# Side-chain substitutions in a nanobody designed against a bacterial EthD family reductase

Target, an EthD family reductase: MIKVSVFYPNEEGKTFDMAYYLDKHVPLVSKTLGAALKDSSYEKGLAATEPDTPAPYVAIASLYFESMEEFGKAFEQAAPTLMADLPNFTDIEPVGQISEVMG

Starting nanobody (numbered sequentially along the chain): QVQLVESGGGLVQAGGSLRLSCAASGFTLSSAWVWWYRQAPGKEREWVAAIIPGSDSTWYADSVKGRFTISRDNAKNTVYLQMNSLKPEDTAVYYCNVNNFPSWLDYDNYWGQGTQVTVSA

This is the structural model for those sequences.
């Protein structure tokens, strides 16, 4: 199982349209990745664990694929469409991580 | 102007080896994701291997795991696919694909022209 994490850093002067993200972008993710996307979750940042500290990320996406092979095939066909939609809801440059699920 | 040129393809007997090269100009491969794909006649393109920048982390399709090795030469701005124990089923046009991760908002990707690999029984 492969997890792709997408973090949207909470940066001064940047914007994130949560309504568009949930109403338009999230369904687009499901549509373009299709059956390769085994599970997903989308999170809104609430706070850092440090006192009086804003959440380090305004949003986090978790996308699950059966294998690196399934991810590579899905990414090749879906990425241009998904990346082209990013400016419609944010000017934040996301941070991505690919992880193997170990537990 | 980004250009990717694959080379090293050819005719080889089953059990043989080839090394494919993907040489880039106008783009730095050491900071990029590089993917190898292949397409046999009448079939859909399939993913073969990937290398991620900075860590030399590599991944392979199950059909080639243990036989193929992807590697990077930053001095030559070139990625290689070493193909050992070749089978007739490996016959295809092999393509490299490069994308400009981690540039998400200005995302782009580039394809080479492909190099033919033919494995005879």
């Amino acid at each position: 199982m492969i997890k792709v994490s997408v973090f949207y850093p909470n940066e001064e002067g940047k914007t994130f349209d949560m309504a568009y993200y949930l109403d338009k972008h999230v369904p687009l993710v499901s549509k373009t990745l299709g059956a390769a996307l085994k599970d997903s979750s989308y999170e809104k940042g609430l706070a850092a664990t440090e006192p009086d500290t804003p959440a380090p990320y305004v949003a986090i996406a978790s996308l699950y694929f059966e294998s690196m092979e399934e991810f590579g095939k899905a990414f090749e066909q879906a990425a241009p469409t998904l990346m082209a939609d990013l400016p419609n809801f944010t000017d934040i440059e996301p941070v991505g991580q690919i992880s193997e699920v170990m537990g | 102007q980004v250009q990717l040129v694959e080379s090293g393809g050819g005719l080889v007997q089953a059990g043989g080896s080839l090394r494919l090269s993907c040489a880039a100009s106008g783009f730095t491969l050491s900071s990029a994701w590089v993917w190898w794909y292949r397409q046999a006649p009448g079939k859909e393109r399939e993913w073969v291997a990937a290398i991620i920048p900075g860590s030399d982390s590599t991944w392979y399709a199950d059909s080639v795991k243990g036989r193929f090795t992807i590697s990077r030469d930053n001095a030559k701005n070139t990625v290689y696919l070493q193909m050992n124990s070749l089978k007739p089923e490996d016959t295809a046009v092999y393509y490299c694909n490069v994308n400009n991760f981690p540039s998400w908002l200005d995302y782009d990707n580039y394809w080479g022209q492909g190099t033919q690999v033919t494995v005879s029984a």

All structures were computer models, and the effects on binding were predicted from them rather than measured.

## 1. Leu105→Phe

The first candidate, Leu105→Phe in the nanobody's CDR3, gave a predicted gain and became the parent sequence. Leucine had rested against target Leu86, Pro87 and Asp91, with a backbone hydrogen bond to Glu93. Phenylalanine kept the packing and extended it to Ile92 and Glu93, although both it and neighbouring Trp104 lacked the earlier backbone bonds to Glu93. The broader ring probably covered this junction of helix and loop more fully.

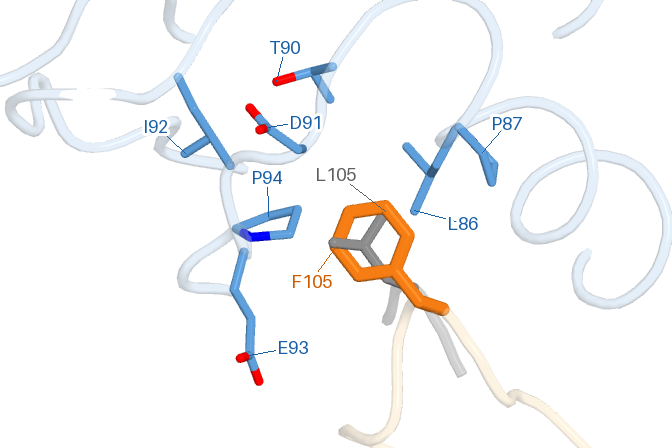
Leu105→Phe, with the old side chain in gray, the new one in orange and target residues, including Leu86, Pro87 and Ile92, in blue. The close-ups each come from a single predicted structure, whose polar contacts are dashed; the text follows the consensus of the predictions, so the two can differ.

## 2. Ile52→Thr and Tyr107→Met

Combining Ile52→Thr in CDR2 with Tyr107→Met in CDR3 produced a large predicted loss, and the candidate could not be placed reliably on the target. In the parent sequence, Ile52 only grazed target Met68, whereas Tyr107 lay against Ala79, Pro80 and Met83. Removing the ring was the likelier cause, although the mutations were not separated.

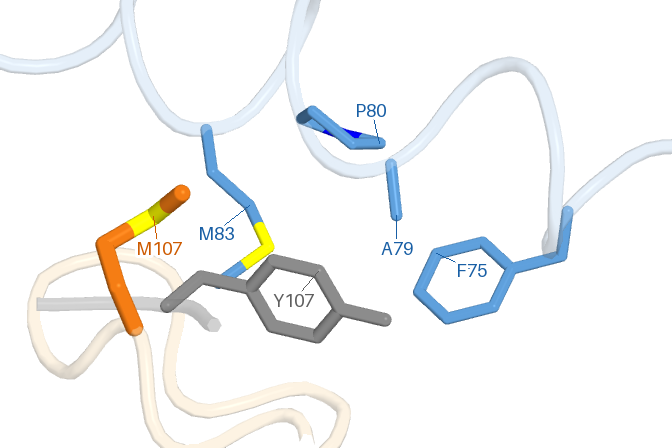
Tyr107→Met beside target Phe75, Ala79, Pro80 and Met83.

## 3. Tyr107→Asn

With Tyr107→Asn alone, the nanobody ranked far worse. No dependable binding arrangement emerged, so new contacts could not be assigned. The tyrosine had covered a nonpolar helical patch, target Ala79, Pro80 and Met83, which a short, polar amide was presumably ill suited to bury.

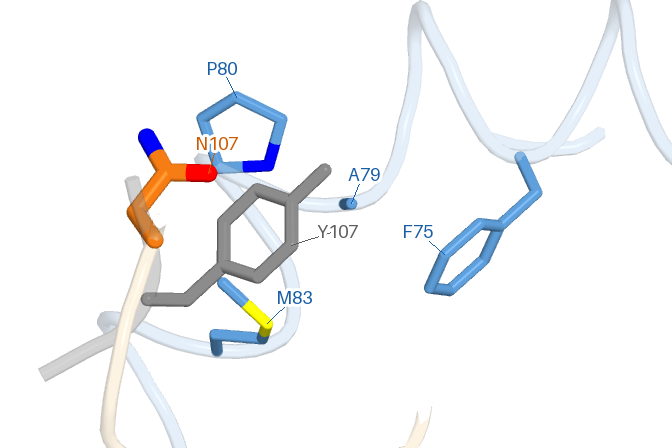
Tyr107→Asn with target Phe75, Ala79, Pro80 and Met83.

## 4. Ile52→Tyr

Ile52→Tyr left the ranking essentially unchanged, and the parent sequence was retained. Isoleucine had only brushed target Met68, and tyrosine formed no consistent contact. This CDR2 position appeared to lie at the margin of the interface, where extra bulk neither helped nor hindered.

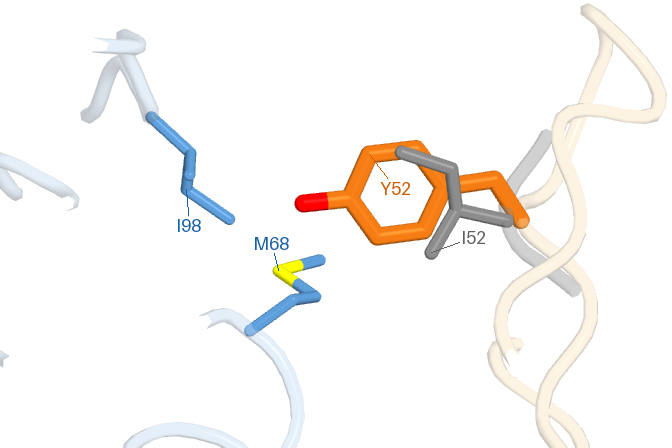
Ile52→Tyr near target Met68 and Ile98.

## 5. Asn99→Phe and Tyr107→Phe

The CDR3 pair Asn99→Phe and Tyr107→Phe ranked better, and both mutations were carried forward. Asn99 had scarcely reached target Phe75, while Phe99 packed against Phe75, Ala79 and Met83. Phe107 kept the tyrosine's contacts with Pro80 and Met83 but not Ala79, and nanobody Trp104 recovered its backbone hydrogen bond to Glu93. Greater hydrophobic coverage of the helical surface plausibly explained the gain, but neither mutation could be credited individually.

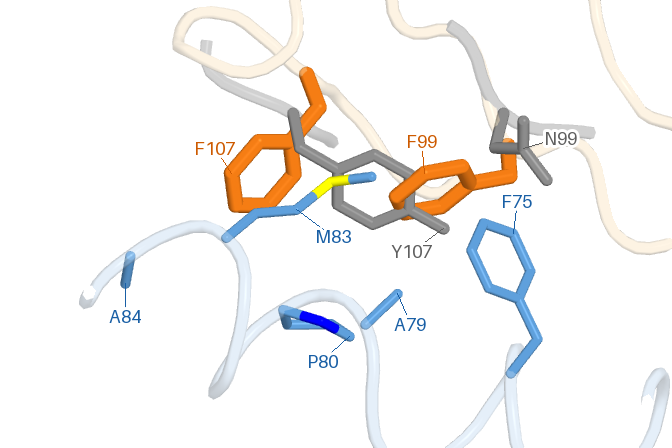
Asn99→Phe and Tyr107→Phe beside target Phe75, Ala79, Pro80 and Met83.

## 6. Trp33→Ala and Trp35→Ile

A large predicted loss followed Trp33→Ala and Trp35→Ile in CDR1, and the modelled complex became uncertain. Trp33 had covered target Phe71, Phe75 and Ile98, while Trp35 lay over Gly72. Glycine leaves room for a flat ring to approach a helix closely, and the smaller replacements probably could not fill either space. Their separate effects remained unresolved.

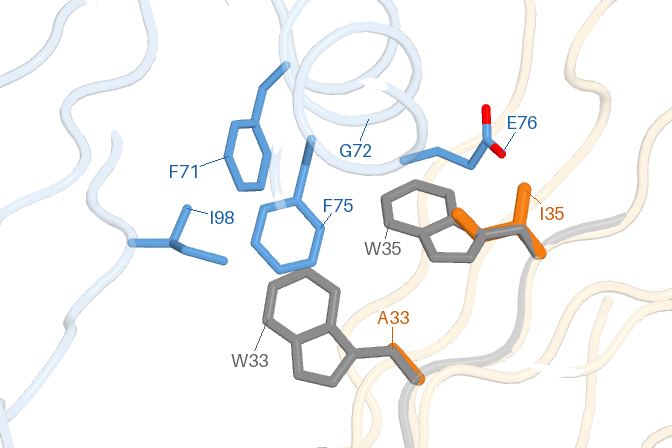
Trp33→Ala and Trp35→Ile laid onto the parent's pose, with target Phe71, Gly72, Phe75 and Ile98.

## 7. Trp59→Gln

The candidate carrying Trp59→Gln in CDR2 ranked worse. Both residues contacted target Met68, so a change of partners did not account for the result. Methionine packs favourably against aromatic rings, and the narrower, polar glutamine probably made a poorer contact.

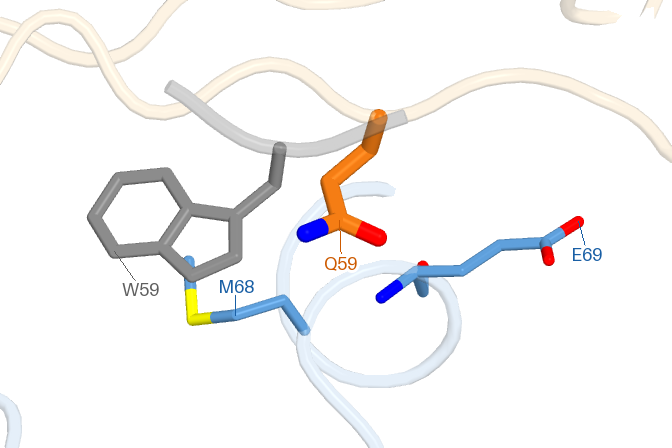
Trp59→Gln next to target Met68 and Glu69.

## 8. Ile52→Leu and Phe99→His

Together, Ile52→Leu and Phe99→His incurred a large predicted loss. Position 52 gave up only a marginal contact with target Ile98, whereas His99 retained Phe75 but lost Ala79 and Met83. New contacts elsewhere, including a hydrogen bond from nanobody Tyr37 to the backbone of target Gly72, did not compensate. A polar imidazole in nonpolar surroundings was the more plausible cause, though it was not tested alone.

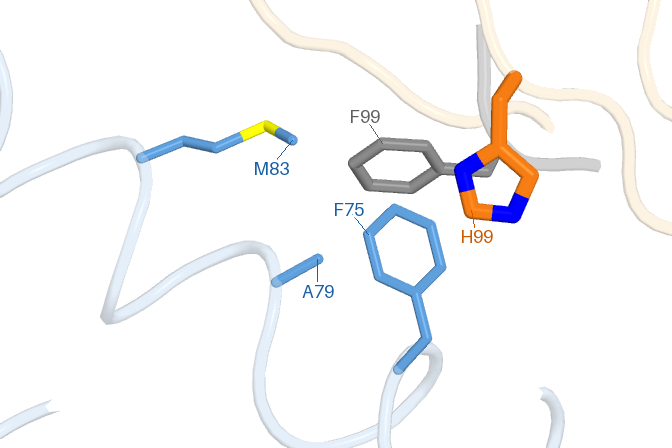
Phe99→His with target Phe75, Ala79 and Met83.

## 9. Ser103→Asp and Trp104→Met

Introducing Ser103→Asp and Trp104→Met into CDR3 made the design rank far worse, with no trustworthy pose. Ser103 had hydrogen-bonded to target Glu93. Trp104 had packed among Val6, Met83, Leu86, Glu93 and Pro94, with hydrogen bonds involving Glu93 and the Pro94 backbone. Aspartate might have repelled Glu93, and methionine lacked the indole's breadth and ring NH, so either mutation could have been responsible.

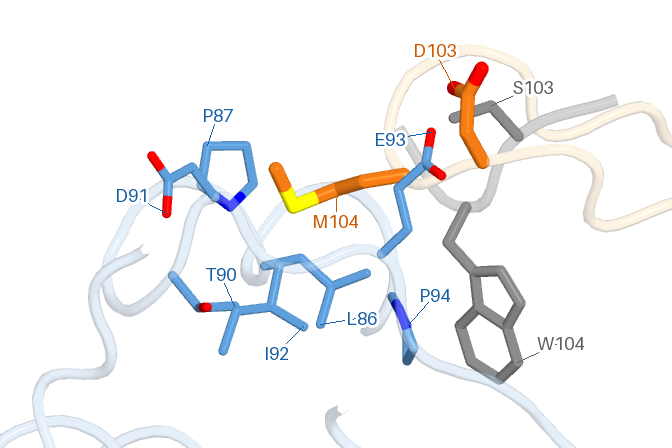
Ser103→Asp and Trp104→Met beside target Leu86, Glu93 and Pro94.

## 10. Ile52→Tyr and Trp104→Val

Ile52→Tyr paired with Trp104→Val also brought a large predicted loss. Tyr52 now reached target Met68 and Ile98. Val104 kept Met83, Leu86, Pro94 and the backbone bond to Glu93, but lost Val6, the packing against Glu93 and the hydrogen bond to Pro94. Since Ile52→Tyr had been neutral in an earlier parent sequence, the likely explanation was that valine underfilled the tryptophan's site.

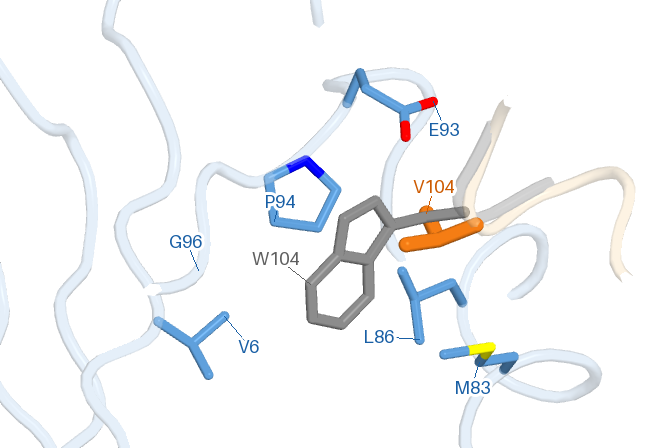
Trp104→Val among target Val6, Met83, Leu86, Glu93 and Pro94.

## 11. Ser103→Glu and Phe107→Glu

The candidate bearing Ser103→Glu and Phe107→Glu ranked far worse and lacked a credible docked position. One carboxylate replaced the serine that bonded to target Glu93, and the other replaced the ring covering Pro80 and Met83. Repulsion between like charges and the cost of burying a charge against nonpolar residues could both have contributed.

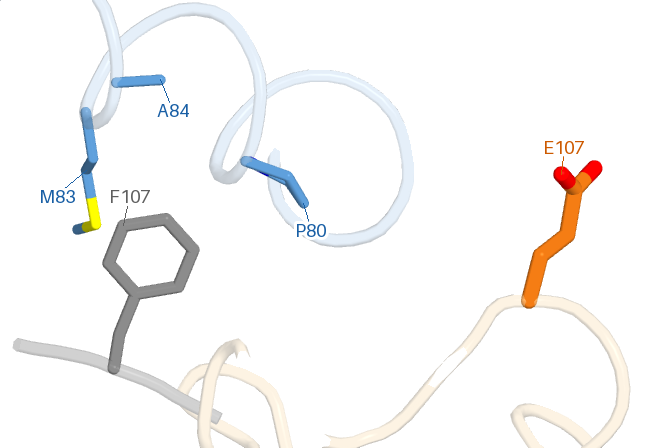
Phe107→Glu laid onto the parent's pose, with target Pro80, Met83 and Ala84.

## 12. Trp33→Ile

On its own, Trp33→Ile gave a predicted loss. Tryptophan had spanned target Phe71, Phe75 and Ile98, whereas isoleucine kept only a glancing contact with Ile98. Hydrophobicity alone seemed insufficient at this CDR1 position, which apparently needed a large ring to reach the target's phenylalanines.

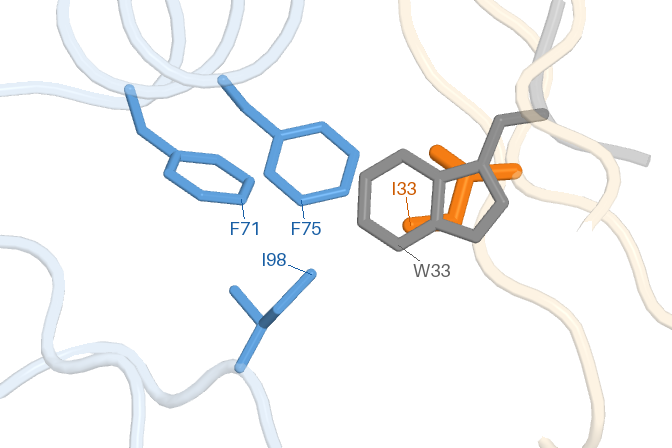
Trp33→Ile facing target Phe71, Phe75 and Ile98.

## 13. Phe105→Leu

Restoring the original residue through Phe105→Leu caused a large predicted loss. Phenylalanine had contacted target Leu86, Pro87 and the loop from Thr90 to Glu93, while leucine retained only Leu86. Nanobody Phe99 also lost Met83, and Trp104 lost Val6, despite some new packing elsewhere. The ring at 105 may therefore have helped to seat the rest of CDR3.

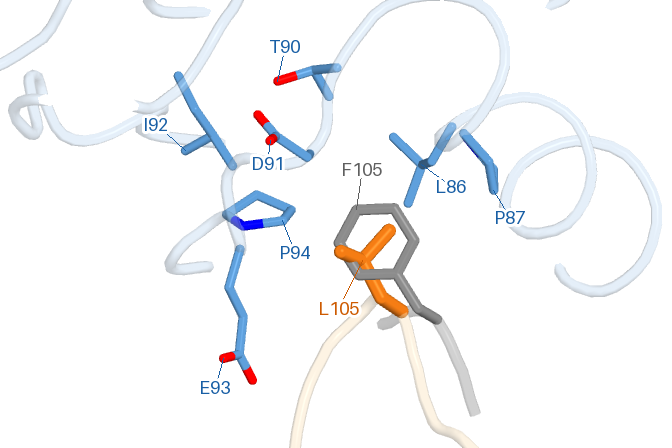
Phe105→Leu against target Leu86, Pro87 and the loop from Thr90 to Pro94.

## 14. Asn109→Ser

Asn109→Ser in CDR3 ranked far better and was adopted as the parent sequence. Asparagine had been only loosely in contact with target Glu76, and serine had no persistent partner. Elsewhere, nanobody Trp35 gained a hydrogen bond to the Gly72 backbone, Phe99 exchanged Ala79 and Met83 for Glu76, and Trp104 gained Gly96 but lost its bond to Pro94. The smaller residue may have let the nanobody settle differently, but these contacts did not clearly explain so large a gain.

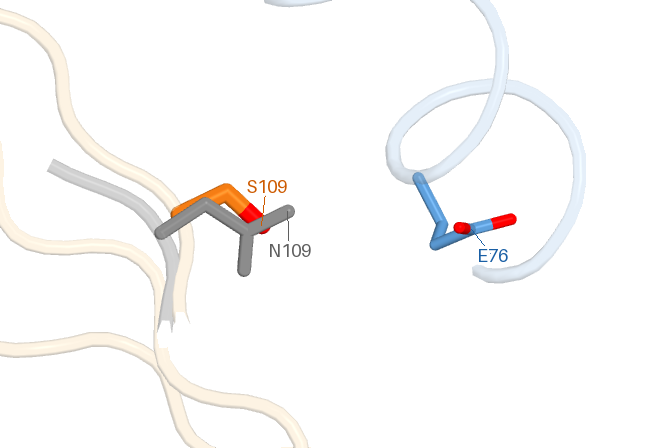
Asn109→Ser near target Glu76.

## 15. Gly54→Ser and Phe105→Leu

For Gly54→Ser with Phe105→Leu, the prediction was a large loss. Neither residue at CDR2 position 54 engaged the target consistently, while Leu105 again kept only target Leu86, giving up Pro87 and the adjoining loop. The similar result in candidate 13 pointed to the leucine, although an effect of Ser54 could not be excluded.

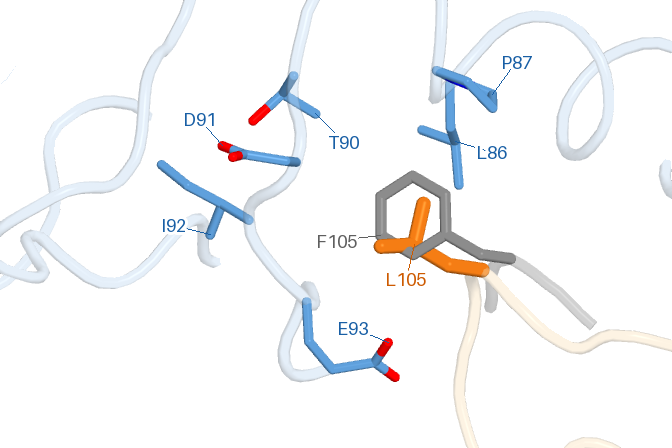
Phe105→Leu with target Leu86, Pro87 and the loop from Thr90 to Glu93.

## 16. Ser103→Gly

Ser103→Gly ranked far worse than the parent sequence. The serine's hydrogen bond to target Glu93 gave way to a faint contact. Nanobody Trp35 also lost its bond to Gly72, and Phe101 lost Phe75, although Phe99 regained Ala79 and Trp104 its bond to Pro94. Removing the hydroxyl and making the backbone more flexible probably loosened CDR3.

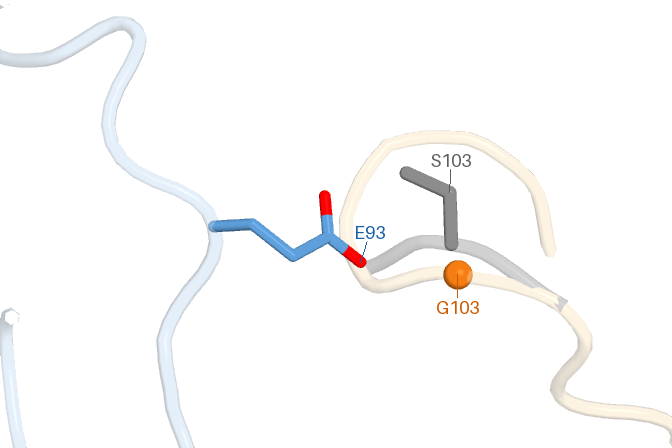
Ser103→Gly beside target Glu93.

## The resulting design and the target's preferences

The best design came from candidate 14 and carried Asn99→Phe, Leu105→Phe, Tyr107→Phe and Asn109→Ser. It ranked far better than the starting nanobody, and its interface was predicted with confidence.

Final nanobody: QVQLVESGGGLVQAGGSLRLSCAASGFTLSSAWVWWYRQAPGKEREWVAAIIPGSDSTWYADSVKGRFTISRDNAKNTVYLQMNSLKPEDTAVYYCNVFNFPSWFDFDSYWGQGTQVTVSA

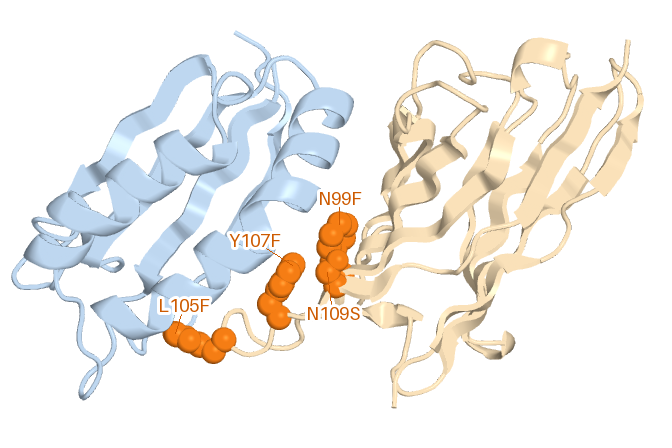
The final complex, with the target in pale blue, the nanobody in pale orange and side chains that differ from the start as orange spheres.

The predictions favoured broad aromatic side chains over the target's largely hydrophobic surface. In CDR3, these were Trp104 among target Val6, Met83, Leu86 and Pro94, Phe105 across Leu86, Pro87 and the loop from Thr90 to Glu93, and an aromatic residue at 107 over Ala79, Pro80 and Met83. Phe99 against target Phe75 was also favoured, though it was only varied alongside other mutations. Outside CDR3, tryptophan was preferred at 33, facing target Phe71, Phe75 and Ile98, and at 59, facing Met68. Trp35 over target Gly72 was never varied alone, and the contacting residues Trp47, Phe101 and Trp111 were not varied at all.

Small polar residues were favoured at two nanobody positions: serine at 103, which hydrogen-bonded to target Glu93, and serine at 109, whose benefit appeared indirect. Position 52 offered no evident gain. The predictions argued against replacing the interface rings with smaller aliphatic or polar side chains, against removing the hydroxyl at 103 and, more tentatively, against placing acidic residues beside target Glu93 or over Pro80 and Met83.